# Side-chain replacements in a nanobody against a Eubacteriales sigma factor

A surface that mixes hydrophobic and charged side chains poses a chemical problem: a binder must cover the nonpolar groups while compensating any polar groups it strips of water. The largely helical site considered here, on a sigma factor from Eubacteriales, is such a surface.

Target sequence: MGYSQSALVEGIKNKDVLAYEYMINKYTKTIYCLAYNILCQSLNREDIEECVSDVFLDAWVKINDFDQEKGNFRTWLLILTKCKALIYKRKKVLQMLLLSKD

Starting nanobody: EVQLVESGGGLVQPGGSLRLSCAASGRTSNTIAMGWYRQAPGKGRELVAGILVRNGSAGYADSVKGRFTISRDNAKNTLYLQMNSLRPEDTAVYYCAFSLRIPSGGGFRVITYWGQGTLVTVSS

Predicted structure:
Amino acid sequence: MGYSQSALVEGIKNKDVLAYEYMINKYTKTIYCLAYNILCQSLNREDIEECVSDVFLDAWVKINDFDQEKGNFRTWLLILTKCKALIYKRKKVLQMLLLSKD
Amino acid sequence: EVQLVESGGGLVQPGGSLRLSCAASGRTSNTIAMGWYRQAPGKGRELVAGILVRNGSAGYADSVKGRFTISRDNAKNTLYLQMNSLRPEDTAVYYCAFSLRIPSGGGFRVITYWGQGTLVTVSS
């Protein structure tokens, strides 16, 4: 038993903690794999997990931008994941440049 | 293991106020979300309010918006629900829930712990 896509989206709009739990448990492996592929040369596991957590927070905040009639929720989450991971990668590169002070 | 204990329920007249508390003990450091749910006799458990730890974002069921406020005391690891302008329809057992991130293959999982509930009765 789980949420349909529409029930999950509605639960997230209503800030239902159980909908958030379901989303994370359903999608973390998929999202982690994408984030890892982008970040593994730059960041450790804990930082990658933080990125994944931020993706789910972004989904919570931006849920009203998701249009169920135009796309599926999994694909939308992957788009959020790519965007967030690239932000994390850029931050790490900048941090490393600042610490090296050549 | 996390244990949750609700308190603050009781009998109150319509229009009155109550403040519920949920004290958490055990390994709570990985808590990512918290919420209040309620169950009236003969009905299913329904969301009242939820809050995310990372940014403090809160959400409310439509039936309680403007009357109830969820908040957290970070120092005491305690979740609160301030209930104002109570109505007979708010009569229910109120449960708190903490959702924790735990390690799992391929990232992490979320597991939710529940309290035992505290009864709120709104009656004239």

Numbering is sequential along each chain and follows no antibody scheme. All structures and binding outcomes here are computed, not measured.

Initially, the binder's framework residues Y37, L47 and W114 meet target D16 to L18. CDR2 lies against target Y20, L57 and W60, and CDR3 reaches target E21, I24 and S53. Each variant is built on the best design so far, the incumbent, and its replacements are kept only if it improves on that design.

## S to A at position 57 and S to L at position 99

When these replacements enter the binder, predicted affinity rises, and both are kept. Position 57 gives up a hydrogen bond to target W60. At position 99, serine only grazes target V17, whereas leucine packs against V17 and E21; binder F108 also gains target F56. Added nonpolar burial plausibly helps, although neither replacement is isolated here.

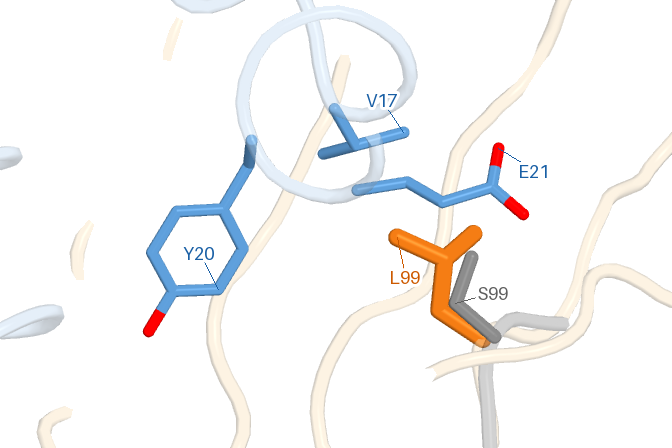
S to L at position 99, with the old side chain gray, the new one orange, and target V17, Y20 and E21 blue. Dashes in these pictures mark polar contacts in a single prediction; the text counts only contacts that most of the models share.

## A to T at position 58 and L to V at position 100

This variant and the incumbent are predicted to bind about equally, so the incumbent stays. Binder T58 merely brushes target K15, and neither residue at position 100 makes a lasting target contact, which suggests that both positions are peripheral.

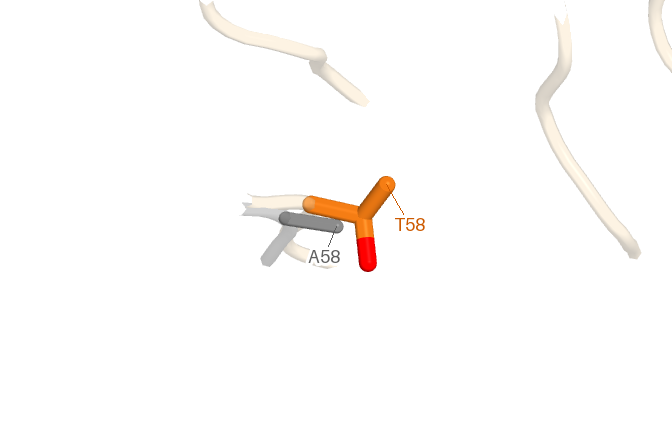
A to T at position 58, with no target residue near enough to draw.

## T to W at position 112

Prediction places the tryptophan variant far below the incumbent. Binder T112 hydrogen-bonds to target E21 through both backbone and side chain. The variant has no reliable pose, so the lost hydroxyl and added bulk are only likely causes.

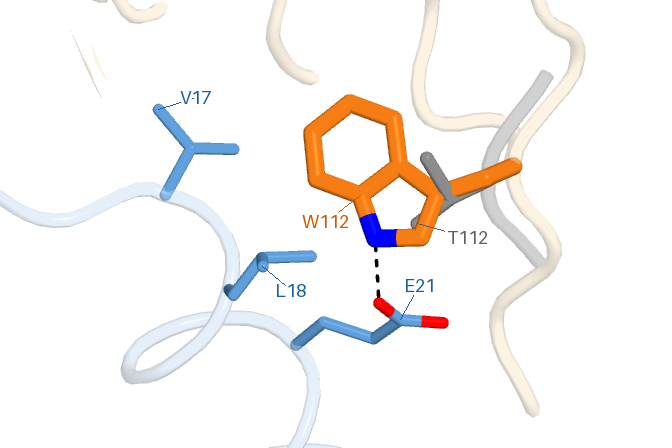
T to W at position 112, with target V17, L18 and E21.

## G to E at position 59

With glutamate here, predicted binding is down. Glycine scarcely reaches target K15, while glutamate packs against N14 and K15. Elsewhere, binder A33, R54 and R101 lose contacts with target V17, E50 and S53, respectively, so accommodating the side chain may shift the binder.

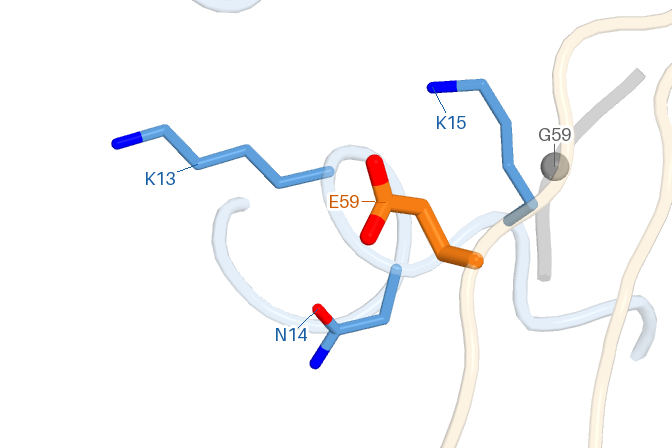
G to E at position 59, with target K13, N14 and K15.

## L to A at position 99

When alanine replaces this leucine, modelled affinity falls. Packing against target V17 and E21 shrinks to a glancing contact with V17. This single replacement supports a contribution from leucine itself, probably through the surface it buries.

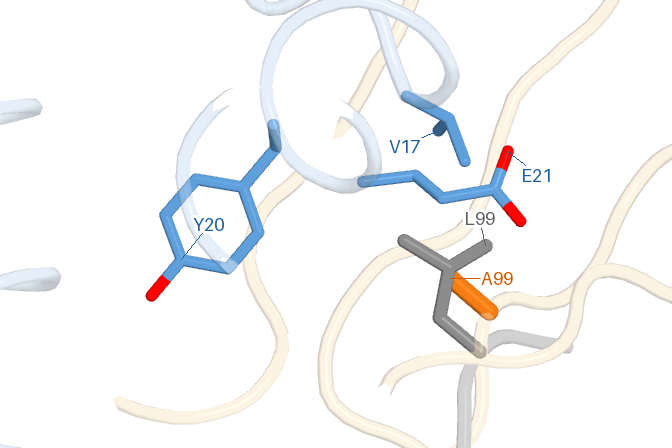
L to A at position 99, with target V17, Y20 and E21.

## I to W at position 32 and L to F at position 52

Against the incumbent, this variant is expected to bind more weakly. Binder W32 packs against target Y20, I24 and S53, where isoleucine makes little contact, and F52 keeps target W60 while trading Y20 for L57. The rings may cost more than they add, since the salt bridge to target D54 and hydrogen bond to S53 disappear.

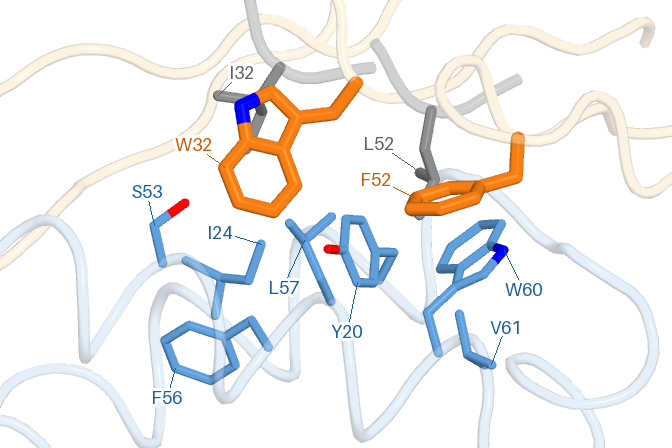
I to W at position 32 and L to F at position 52, with target Y20, I24, S53, L57 and W60.

## I to Y at position 32

Modelling places tyrosine above the incumbent, and it is carried forward. Where isoleucine skims target Y20 and I24, tyrosine packs against I24 and takes over from binder R101 in hydrogen-bonding to target S53. Binder L99 also gains target Y20. A ring tipped with a hydroxyl seems suited to this boundary between nonpolar and polar surface.

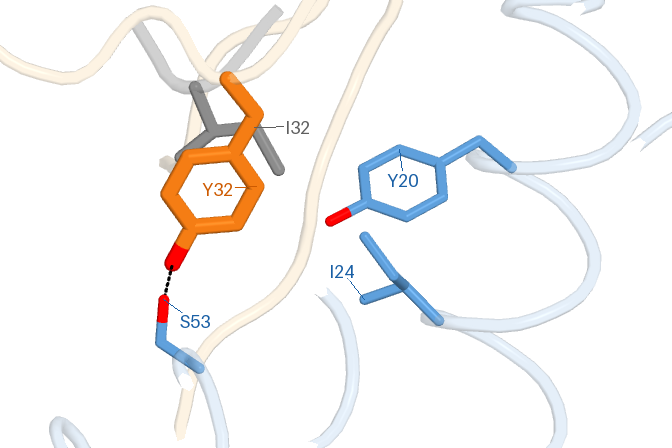
I to Y at position 32, with target Y20, I24 and S53.

## R to N at position 109

For asparagine, the prediction is weaker binding. It packs against target N25, which arginine only grazes, and binder F108 gains a backbone hydrogen bond to target T28. These gains do not explain the decline.

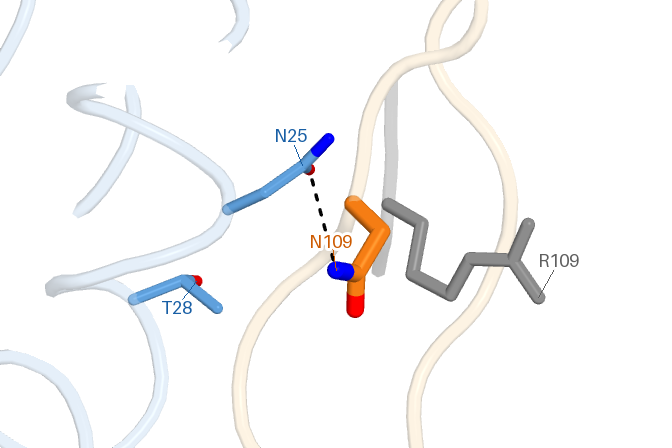
R to N at position 109, with target N25 and T28.

## Y to T at position 32

Putting threonine here lowers predicted affinity. It loses the packing against target I24 and the hydrogen bond to S53, leaving a faint contact with Y20. Binder R101 recovers its bond to target S53, but that apparently cannot substitute for tyrosine's reach and packing.

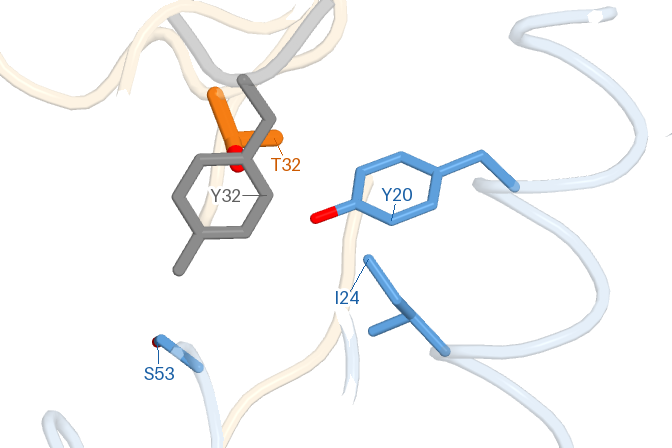
Y to T at position 32, with target Y20, I24 and S53.

## R to K at position 54 and G to K at position 59

The double lysine variant is predicted to bind far more weakly than the incumbent. Binder K54 preserves arginine's salt bridge to target D54 and packing against L57, while binder K59 presses against target N14 and K15. The glutamate result casts suspicion on position 59, but the two effects cannot be separated.

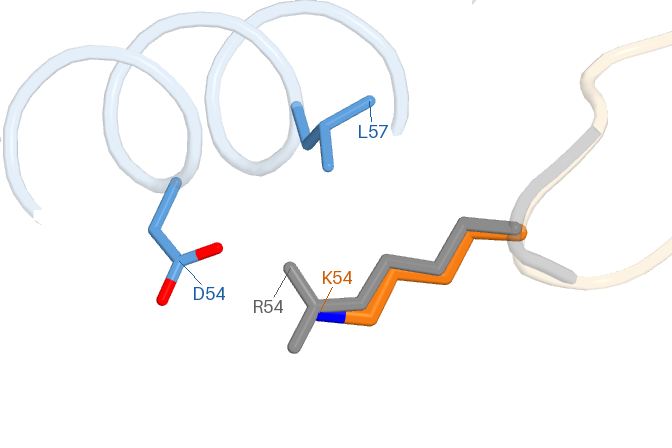
R to K at position 54, with target D54 and L57.

## L to F at position 99 and R to K at position 109

Computation puts this pair below the incumbent. Phenylalanine keeps target V17 and E21 but exchanges Y20 for L18, and lysine loses arginine's slight contact with target N25. Binder Y32 also loses its hydrogen bond to target S53. The ring may fit poorly, although either replacement could be responsible.

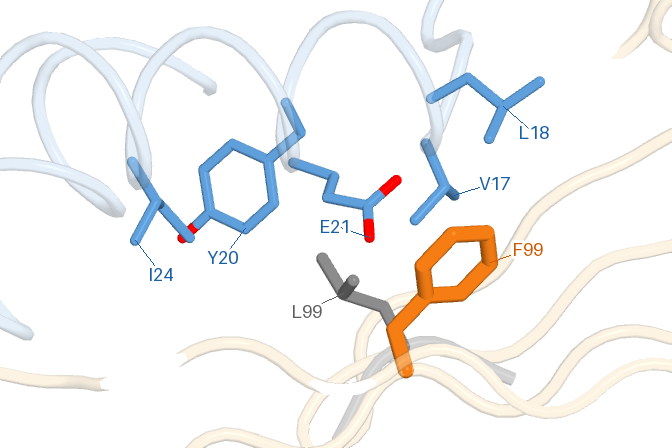
L to F at position 99, with target V17, L18, Y20 and E21.

## A to Q at position 58 and L to N at position 99

Predicted binding is sharply down for this pair, and no dependable pose emerges. In the incumbent, A58 hardly reaches target K15, whereas L99 lies against target V17, Y20 and E21. A polar amide probably suits the latter setting badly, though glutamine may share the blame.

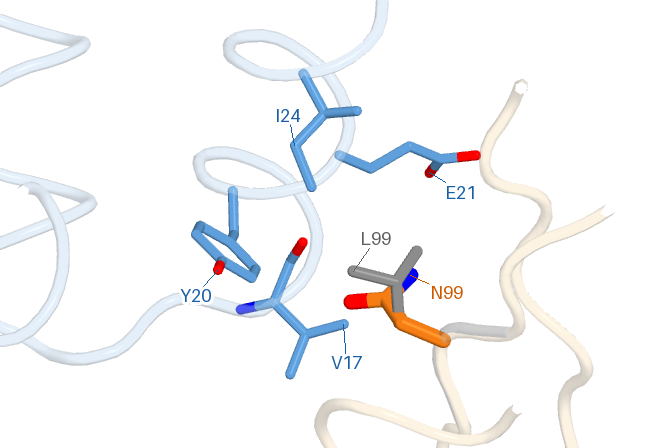
L to N at position 99, with target V17, Y20, E21 and I24.

## L to G at position 99

When glycine takes this position, modelled affinity falls steeply. Leucine's packing against target V17, Y20 and E21 dwindles to a trace of V17 contact, and binder Y32 loses its bond to target S53. An unfilled space and a looser backbone could both contribute.

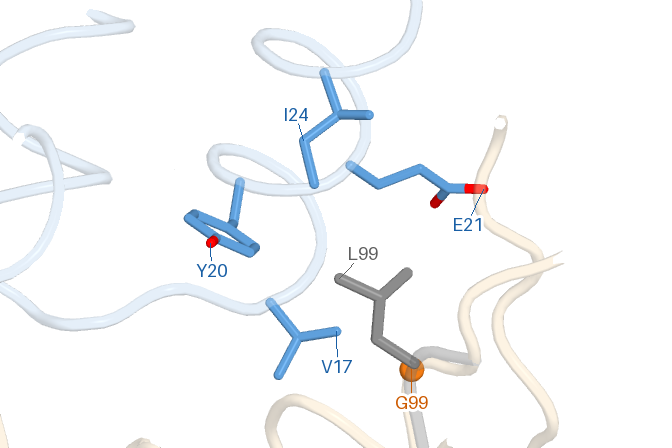
L to G at position 99, with target V17, Y20, E21 and I24.

## L to D at position 52

The aspartate variant is expected to bind about as well as the incumbent, which stays. Packing against target W60 gives way to light contacts with K15, Y20, W60 and V61. Tolerance of a charge suggests that this position remains partly exposed to water.

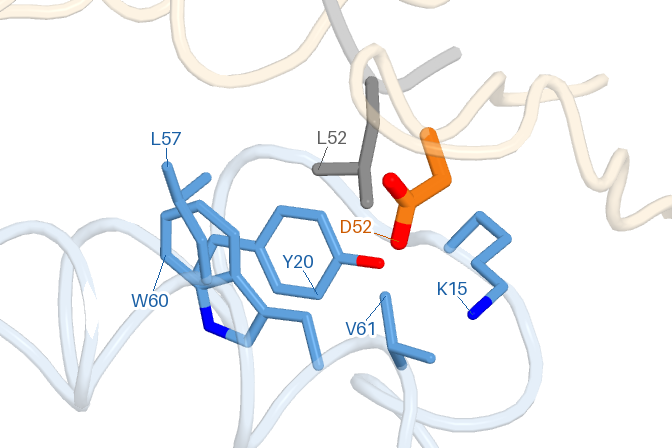
L to D at position 52, with target K15, Y20, W60 and V61.

## G to F at position 50

Prediction ranks phenylalanine far below the incumbent. The ring packs against target K15 and W60, where glycine just brushes K15, but binder Y37, L47 and R54 lose their packing against target L18, D16 and L57, respectively. Its bulk may wedge the surfaces apart.

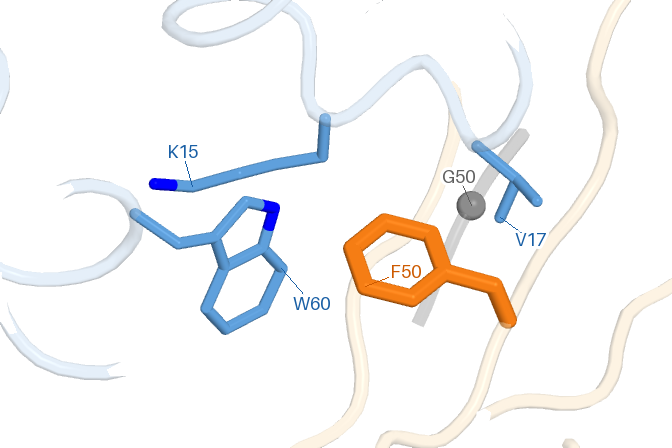
G to F at position 50, with target K15, V17 and W60.

## L to M at position 52

With methionine, predicted binding is essentially flat, and leucine is retained. Packing extends from target W60 to L57 and V61, while binder R54 loses its salt bridge to target D54. Wider contact here brings no evident net benefit.

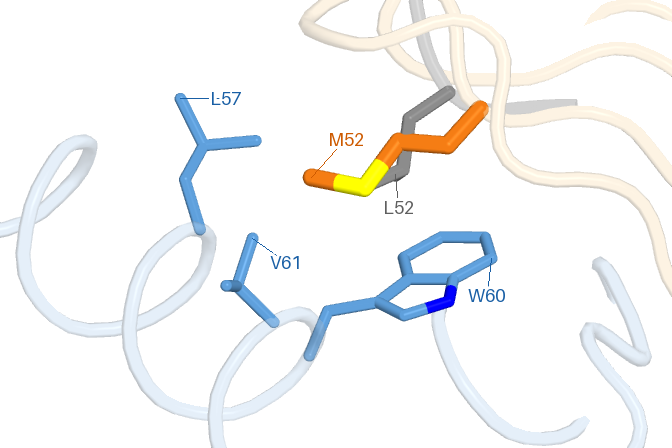
L to M at position 52, with target L57, W60 and V61.

## L to I at position 52 and R to H at position 101

Introducing this pair greatly lowers computed affinity. Isoleucine retains target W60 and adds K15. Histidine, shorter than arginine and mostly neutral, loses the salt bridges to target E49 and E50. Given the tolerance at position 52, those bridges are the likelier cause, although histidine is not tested alone.

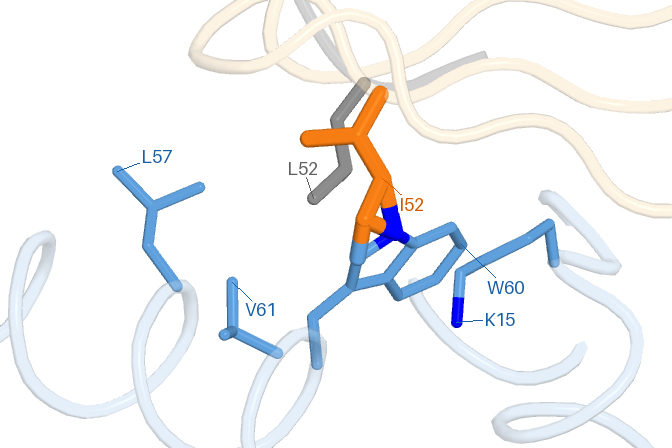
L to I at position 52, with target K15, L57, W60 and V61.

## R to L at position 54

The leucine variant is predicted to bind more tightly than the incumbent and succeeds it. Leucine keeps the packing against target L57 but gives up the salt bridge to D54. No new contact explains the gain; perhaps leucine covers this hydrophobic patch without the cost of partly desolvating a charge.

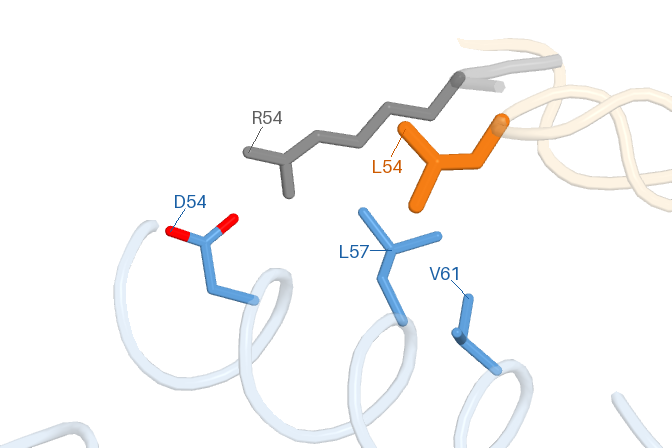
R to L at position 54, with target D54, L57 and V61.

## L to V at position 99 and V to I at position 110

Modelling places this pair far below the incumbent. Beforehand, binder L99 rests against target Y20 and E21, and binder V110 against target I24. The variant cannot be positioned with confidence, so a mismatch in length or branching at either position remains conjecture.

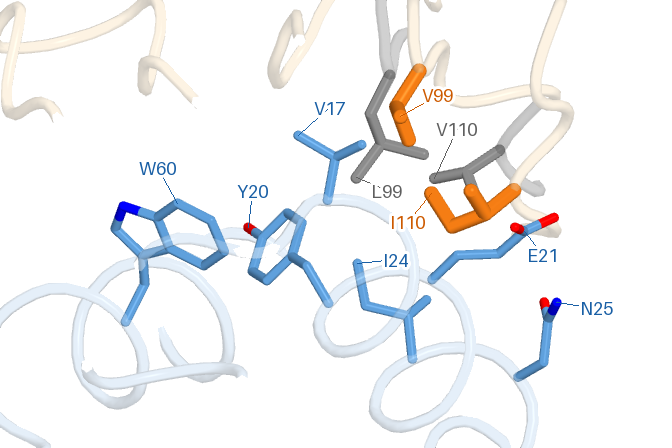
L to V at position 99 and V to I at position 110, with target V17, Y20, E21 and I24.

## The resulting design

The best design combines I to Y at position 32, R to L at position 54, S to A at position 57 and S to L at position 99. It is predicted to bind far better than the starting nanobody, and its interface is modelled with confidence.

Final sequence: EVQLVESGGGLVQPGGSLRLSCAASGRTSNTYAMGWYRQAPGKGRELVAGILVLNGAAGYADSVKGRFTISRDNAKNTLYLQMNSLRPEDTAVYYCAFLLRIPSGGGFRVITYWGQGTLVTVSS

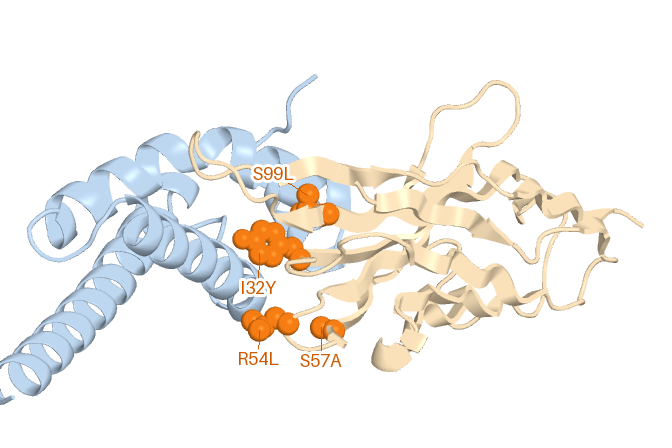
The final complex, with the target pale blue, the binder pale orange and the replaced side chains as orange spheres.

## What this target asks of a binder

The predictions favor closely fitted hydrophobic packing with well-placed polar partners. The binder does best with leucine at position 99 against target Y20 and E21, leucine at 54 against target L57, and tyrosine at 32, which covers target I24, L57 and W60 while hydrogen-bonding to S53. Threonine at 112 appears suited to target E21 and, less certainly, arginine at 101 to target E50. Binder Y37, L47 and W114 hold target D16 to L18, while binder F108 and V110 cover the area around target I24, although none of these five is tested alone.

The predictions disfavor shrinking the side chain at binder position 99, and no variant with an amide, ring or β-branch there matches leucine, though each carries a second replacement. They also argue against bulk at positions 50 and 112, long charged side chains at 59, and asparagine at 109. Position 52 is more permissive. Overall, extra contact alone is a poor guide, since several variants gain packing and still lose predicted affinity.